The target is a mechanosensitive ion channel MscS domain-containing protein from Paenibacillus. Its binding site is formed by beta strands, the loops beside them and a few helical residues.

Target sequence: MCFFFHSRLWARIKQLEVHQALLTERVDMLNARIEQLEAEVRSGIVVNPQLQQFLESKIGQYISISTSSVTVLGTVLAVGTDAVEIRETSGDIVIIPFSQISVVQ

Starting minibinder, 82 residues: SEYEVTLSDKNGEDELTIRFSFENGRILSAEVYRNGEKLEFELSRVSDNVLELRFPNGDILRIEYDPDTDSVIFRLKRAPLR

Predicted complex (target, then binder):
Amino acid sequence: MCFFFHSRLWARIKQLEVHQALLTERVDMLNARIEQLEAEVRSGIVVNPQLQQFLESKIGQYISISTSSVTVLGTVLAVGTDAVEIRETSGDIVIIPFSQISVVQ
Amino acid sequence: SEYEVTLSDKNGEDELTIRFSFENGRILSAEVYRNGEKLEFELSRVSDNVLELRFPNGDILRIEYDPDTDSVIFRLKRAPLR
């Protein structure tokens, strides 16, 4: 019945409440950052050096690159940090961002 | 909403940045920078999702956006004489 007069206990409870609130805020901020990073990965903002190196090895070769909407057939002309240039047999140059590439054959 | 693509060679000596904005599946505007310098072009709308940028040298850059898949490719039609 006598849990009053524990002033040190009340001060510690207050400290824990403040720490819990700060931790909750940090968790919310971390979750928001995780969601943003996941969105960046889905959009292909993250540099993909393995894809870049693979495509660089294909310069001058005839390959097939598929996106979600199109398949591009042609000769690799150049590879940048974020995209590849393909020359179609028609003579058109197609620039495909790495983030759009789903399949390379 | 904005989409931005940067094309750089391995040495960073030549850099092309293409940026376009869109809303509700419609491309609103486009900007092209080469080595940080904004390029001039004539803008031509083929459809809500396809723009053509005609540069002074006669090259045409076609931005093909697919709103169903949120995907983009670029087609460069080089002028016959350079």

Every structure here, and every gain, loss or tie, is a computational estimate rather than a measurement. Each step mutates the parent sequence, the best design so far, which stays in place unless a variant outranks it. Residues belong to the binder unless marked as the target's.

## Step 1: Positions 61, 72 and 74

L61 grazes target I95, V72 contacts target Q100, and F74 pairs backbones with target I95 while resting on target P97. What does L61->F/V72->T/F74->W do?

Result: The variant ranks far worse, with no reliable binding pose. The larger rings may crowd a snug fit, though threonine could also be responsible.

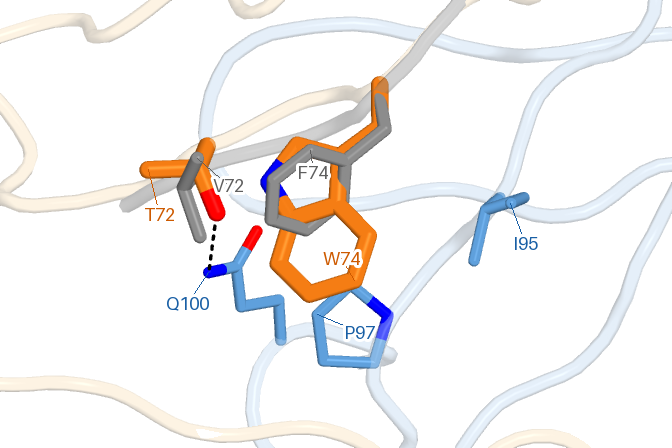
F74->W/V72->T near target I95, P97 and Q100, with old side chains gray, new ones orange and target residues blue. Here and below, any dashes link polar atoms that lie close in one sampled model; the text goes by what most predictions agree on, which may be fewer bonds.

## Step 2: Positions 8, 71 and 76

S8 and L76 make backbone hydrogen bonds to target T81 and I93, respectively, and S71 hydrogen-bonds to target S69. How does S8->R/S71->D/L76->F fare?

Result: It is predicted to bind more weakly. Its placement is uncertain, so contacts cannot tell us which mutation hurts.

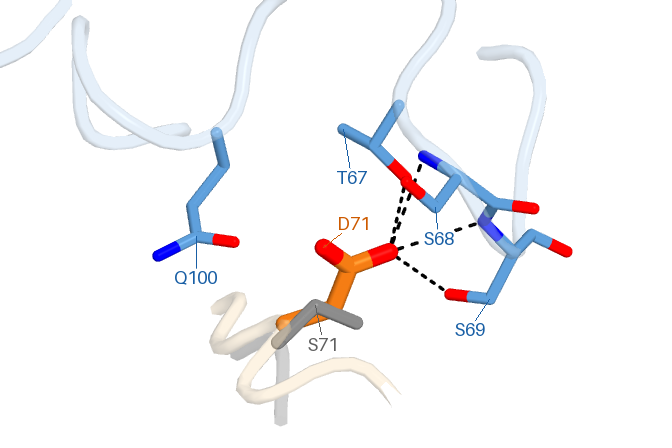
S71->D beside target T67, S68, S69 and Q100.

## Step 3: Positions 75 and 76

R75 forms a salt bridge with target E88, and L76 lies against target I93. What follows from R75->E/L76->E?

Result: The pair is predicted to impair binding severely, and no convincing complex emerges. Glutamate at 75 probably repels target E88, while glutamate at 76 would press a charge against a hydrophobic side chain.

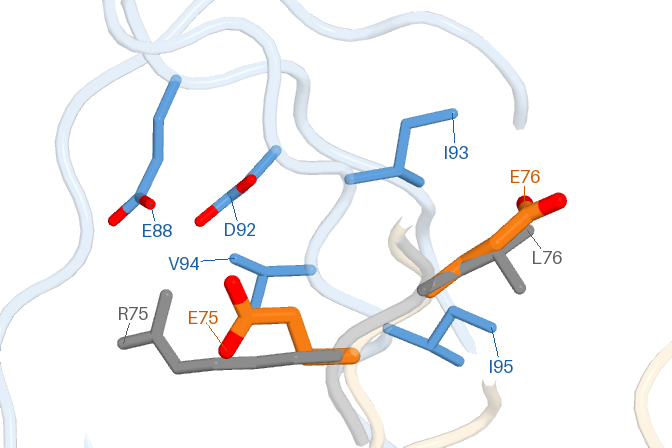
R75->E/L76->E overlaid on the parent's pose, with target E88, D92, I93, V94 and I95.

## Step 4: Positions 8 and 71

S8 reaches target T81 through its backbone, whereas S71 offers its hydroxyl to target S69. What if both become nonpolar, in S8->A/S71->L?

Result: This design ranks worse and lacks a dependable pose. Leucine is the likelier cause, since its side chain cannot hydrogen-bond, whereas alanine can still make a backbone bond.

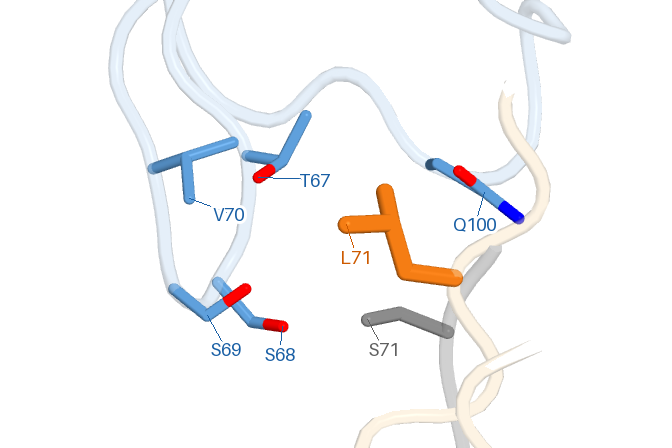
S71->L with target T67, S68, S69, V70 and Q100.

## Step 5: Positions 7 and 78

L7, on the first strand, sits against target A83 and I95, and loop residue R78 leans on target I93. Does L7->Y/R78->K matter?

Result: The ranking is essentially unchanged, and the parent sequence stays. Y7 covers target G80, A83 and E85, while K78 only brushes target I93, so gains and losses may cancel.

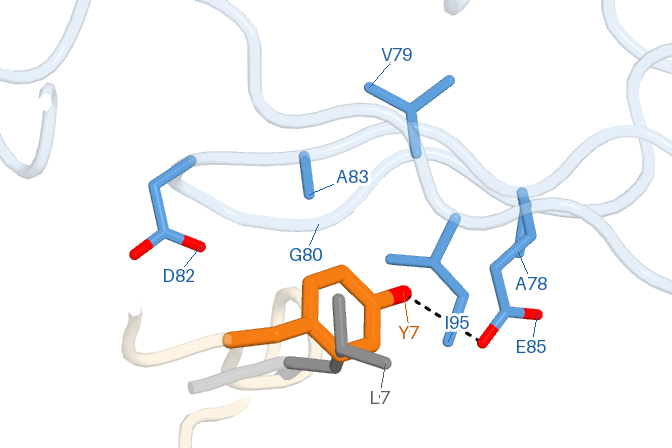
L7->Y among target G80, A83, E85 and I95.

## Step 6: Positions 7 and 71

L7 makes hydrophobic contact with target A83 and I95, and S71, on the seventh strand, bonds to target S69. Where does L7->Q/S71->E lead?

Result: The design is predicted to bind far more tightly and becomes the parent sequence. Q7 hydrogen-bonds to target E85 and the backbone of target T81, D82 and A83. E71 bonds to target T67, S68 and S69, although V5 slips away from target P97. Both new side chains probably help by satisfying polar groups exposed in the target's loops, but their shares cannot be separated.

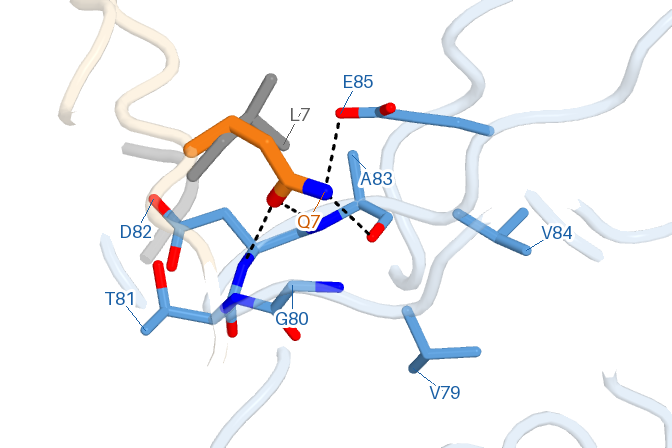
L7->Q with target G80, T81, D82, A83 and E85.

## Step 7: Positions 8, 40 and 77

S8 now only skims target G80 and T81, loop residue E40 has no lasting target contact, and K77 rests against target D92. What should we expect of S8->A/E40->P/K77->R?

Result: It is predicted to improve binding, and all three mutations carry forward. A8 restores the backbone pairing with target T81, and R77 forms a salt bridge with target D92. Either could explain the gain, and P40, still without target contact, might stiffen its loop.

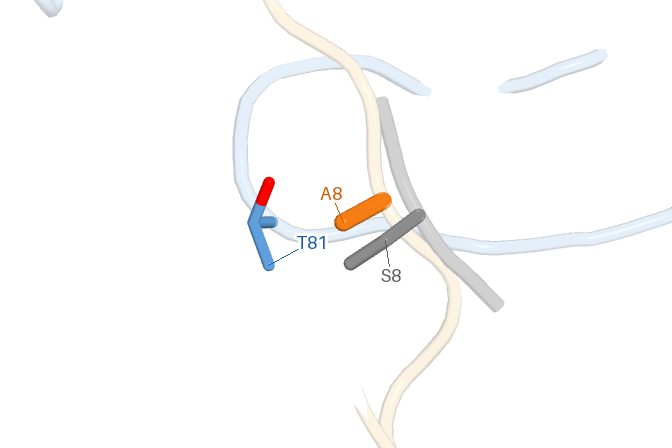
S8->A next to target T81.

## Step 8: Positions 4, 71 and 75

E4 has no stable partner on the target, E71 bonds to the target's T67–S69 loop, and R75 pairs with target E88. How does E4->K/E71->N/R75->Q compare?

Result: It ranks far worse and cannot be placed reliably. Glutamine cannot keep the salt bridge, and the shorter asparagine may miss the loop.

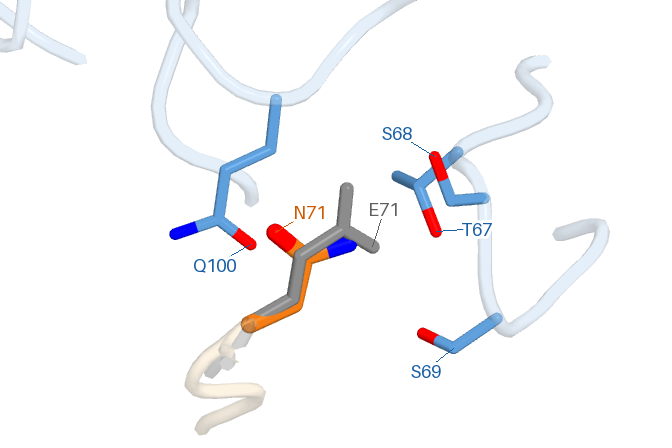
E71->N overlaid on the parent's pose, with target T67, S68, S69 and Q100.

## Step 9: Positions 7, 66 and 71

Q7 bonds to target E85 and nearby backbone, D66 touches target S69, and E71 bonds along that serine's loop. What comes of Q7->E/D66->Y/E71->I?

Result: The mutations are predicted to diminish binding sharply, leaving the pose unresolved. One plausible cause is that E7 lacks glutamine's hydrogen-bond donor and would face the like charge of target E85. I71 also gives up a polar tip.

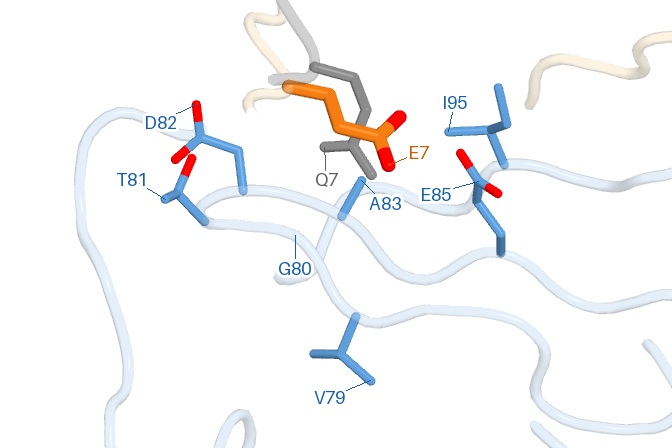
Q7->E near target T81, D82, A83 and E85.

## Step 10: Positions 5 and 77

V5 lightly touches target P97, and R77 is salt-bridged to target D92. What is the effect of V5->S/R77->K?

Result: The variant is predicted to bind much worse, with no trustworthy pose. Lysine keeps the charge but made no salt bridge here earlier, perhaps for want of arginine's broad, forked tip. Serine may also destabilize the first strand.

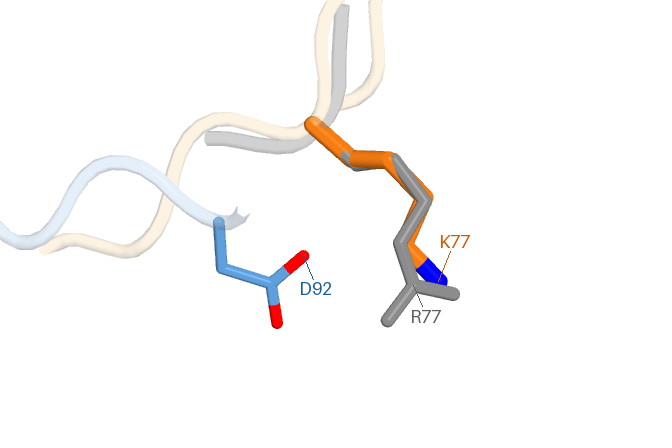
R77->K beside target D92.

## Step 11: Positions 7, 8 and 71

Q7 and A8 bond to the loop around target T81, and E71 to the loop around target S68. What happens when Q7->L/A8->S/E71->S brings back the starting residues?

Result: The design ranks far worse, and the binder shifts. L7 returns to target A83 and I95, S8 loses the backbone pairing, and S71 bonds only to target S69. T69 gains a hydrogen bond to target S68, apparently too little to replace those lost.

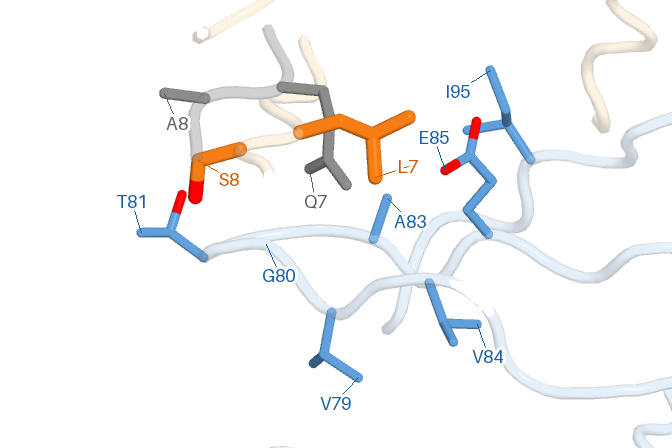
Q7->L/A8->S with target G80, T81, A83, E85 and I95.

## Step 12: Positions 6, 73 and 77

T6 grazes target T81 and D82, I73 nestles against target V70 and I96, and R77 pairs with target D92. How does T6->L/I73->S/R77->Y turn out?

Result: Binding is predicted to be far weaker, and no clear pose is found. Removing a hydrophobic contact and a salt bridge together is the likely cost.

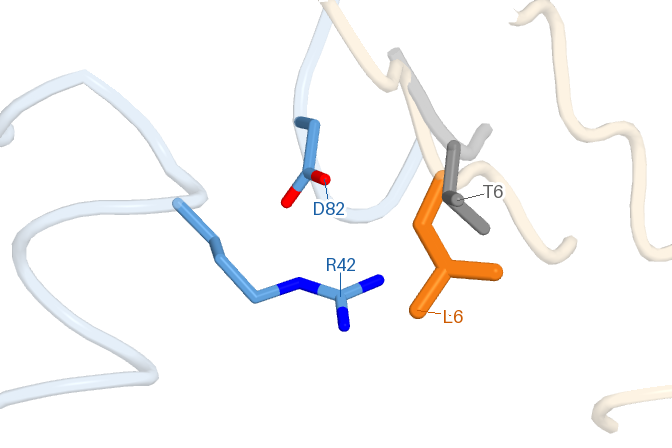
T6->L overlaid on the parent's pose, with target R42 and D82.

## Step 13: Positions 9 and 71

Loop residue D9 just reaches target T81, while E71 bonds to target T67, S68 and S69. Which way does D9->Q/E71->I go?

Result: It is predicted to impair binding greatly. Q9 has no lasting contact, and I71 rests on target T67 and Q100 without hydrogen bonds. Since D9 touched so little, losing those bonds probably matters most.

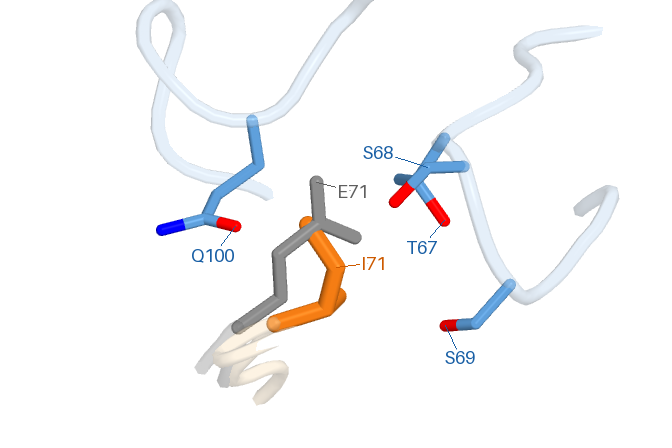
E71->I among target T67, S68, S69 and Q100.

## Step 14: Positions 69 and 71

Loop residue T69 lies against target S68, and E71 bonds to side chains and backbone in the same target loop. What does T69->I/E71->H bring?

Result: It ranks better and becomes the parent sequence. H71 hydrogen-bonds to target T67 and leans on target S69, while I69 only brushes the loop. D66 and I73 lose contacts, but V5 meets target D82 and the backbone of T6 bonds to target T81 and D82. Histidine may preserve a polar anchor while the first strand settles closer, though neither mutation is tested alone.

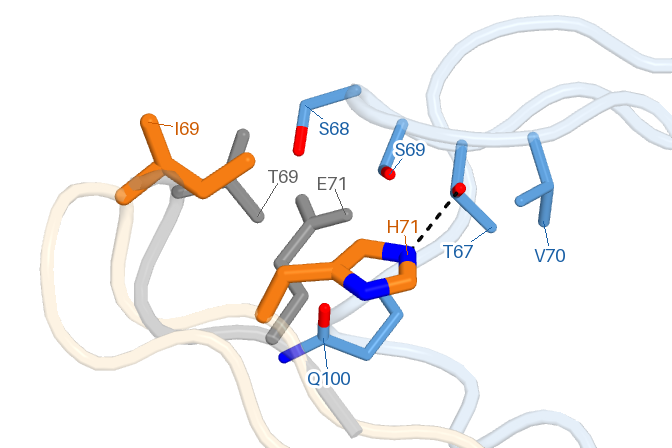
T69->I/E71->H with target T67, S68, S69, V70 and Q100.

## Step 15: Positions 4 and 75

E4 skims target S43, and R75 lies across target V94 and pairs with target E88. What do we get from E4->R/R75->K?

Result: The variant is predicted to bind much more weakly. R4 still only skims target S43, but K75 loses the salt bridge and most of the packing, and Q7 loses some bonds to the target backbone. Positive charge alone seems insufficient without arginine's reach and shape.

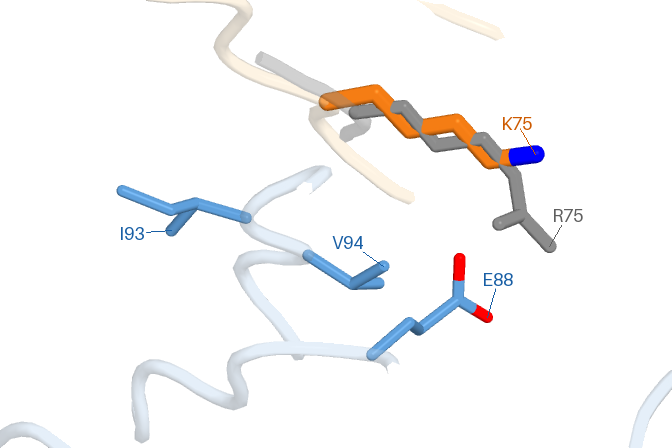
R75->K near target E88, I93 and V94.

## Step 16: Positions 8, 22 and 70

A8 and D70 bond through their backbones to target T81 and Q100, respectively, and F22 grazes target R42. Where does A8->M/F22->L/D70->S land?

Result: It ranks far worse, with no dependable pose to explain why. Methionine might crowd target T81, or the other mutations might disturb the binder's fold.

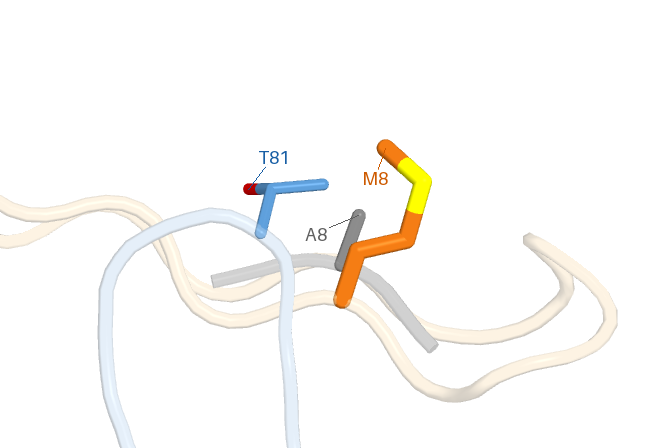
A8->M beside target T81.

## Step 17: Positions 7 and 71

Q7 hydrogen-bonds to the target's T81–A83 backbone and E85, and H71 to target T67. How does the design respond to Q7->Y/H71->D?

Result: It is predicted to bind far worse, and its position is uncertain. Tyrosine seemed an even trade for leucine in step 5, but probably cannot reproduce glutamine's bonds. Aspartate may also be too short at 71.

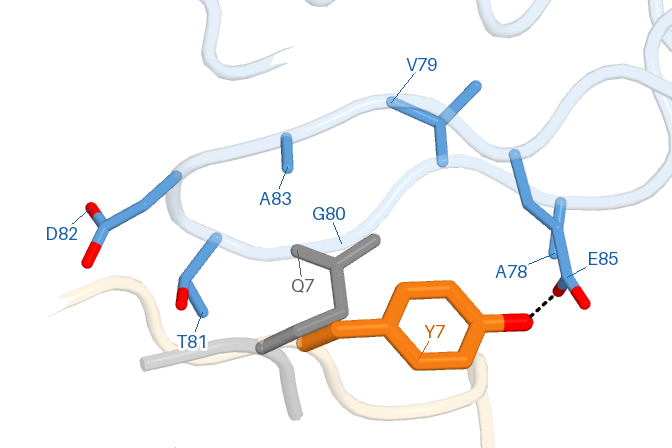
Q7->Y among target G80, T81, D82, A83 and E85.

## Step 18: Positions 76 and 77

L76 meets target I93 with both backbone and side chain, and R77 pairs with target D92. What does L76->M/R77->Q change?

Result: It is predicted to diminish binding greatly. M76 keeps leucine's contacts, but Q77 no longer holds the target, and the first strand's contacts rearrange. The missing salt bridge is the likeliest cause.

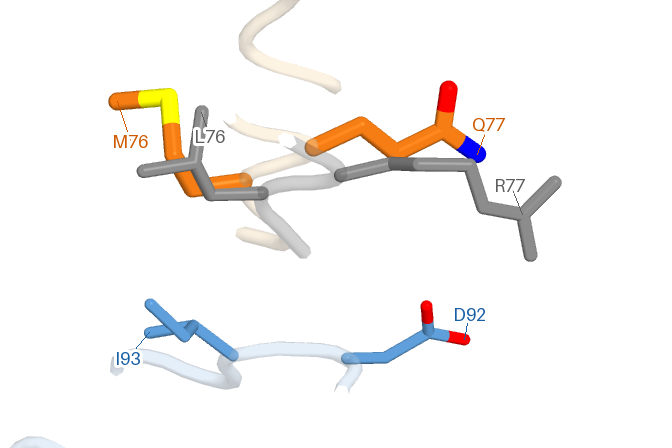
L76->M/R77->Q with target D92 and I93.

## What the target wants

The best design comes from step 14 and carries L7->Q/S8->A/E40->P/T69->I/S71->H/K77->R. It ranks far better than the start, and its interface is modelled with confidence.

Final sequence: SEYEVTQADKNGEDELTIRFSFENGRILSAEVYRNGEKLPFELSRVSDNVLELRFPNGDILRIEYDPDIDHVIFRLRRAPLR

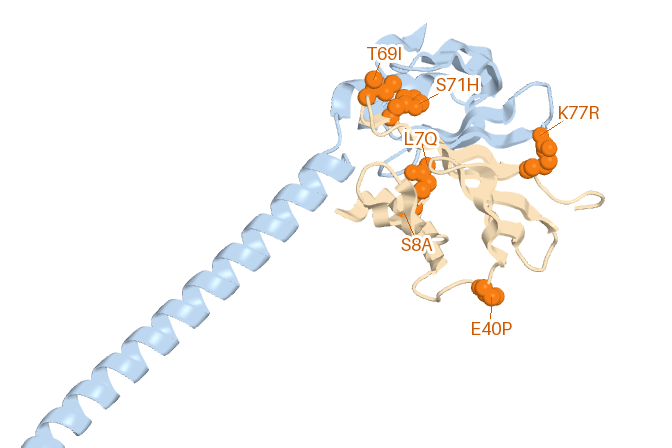
The final complex, with the target pale blue, the binder pale orange and side chains that differ from the start as orange spheres.

The predictions favor a binder strand that pairs with the backbone of target I93 and I95, with hydrophobic F74 and L76 covering those residues and V72 against target Q100. Alongside them, they favor arginines at 75 and 77, facing target E88 and D92.

At the target's loops, the preference is for hydrogen bonds: glutamine at 7 for the target's T81–A83 backbone and E85, a small alanine at 8 pairing with target T81, and histidine or glutamate at 71 for the loop at target T67. P40 and I69 have no demonstrated role of their own.

Because mutations always come in groups, the warnings are inferences. The predictions disfavor replacing either arginine, even with lysine, placing acids at 7, 75 or 76, adding bulk at 8 or 74, and using a short polar or purely hydrophobic side chain at 71.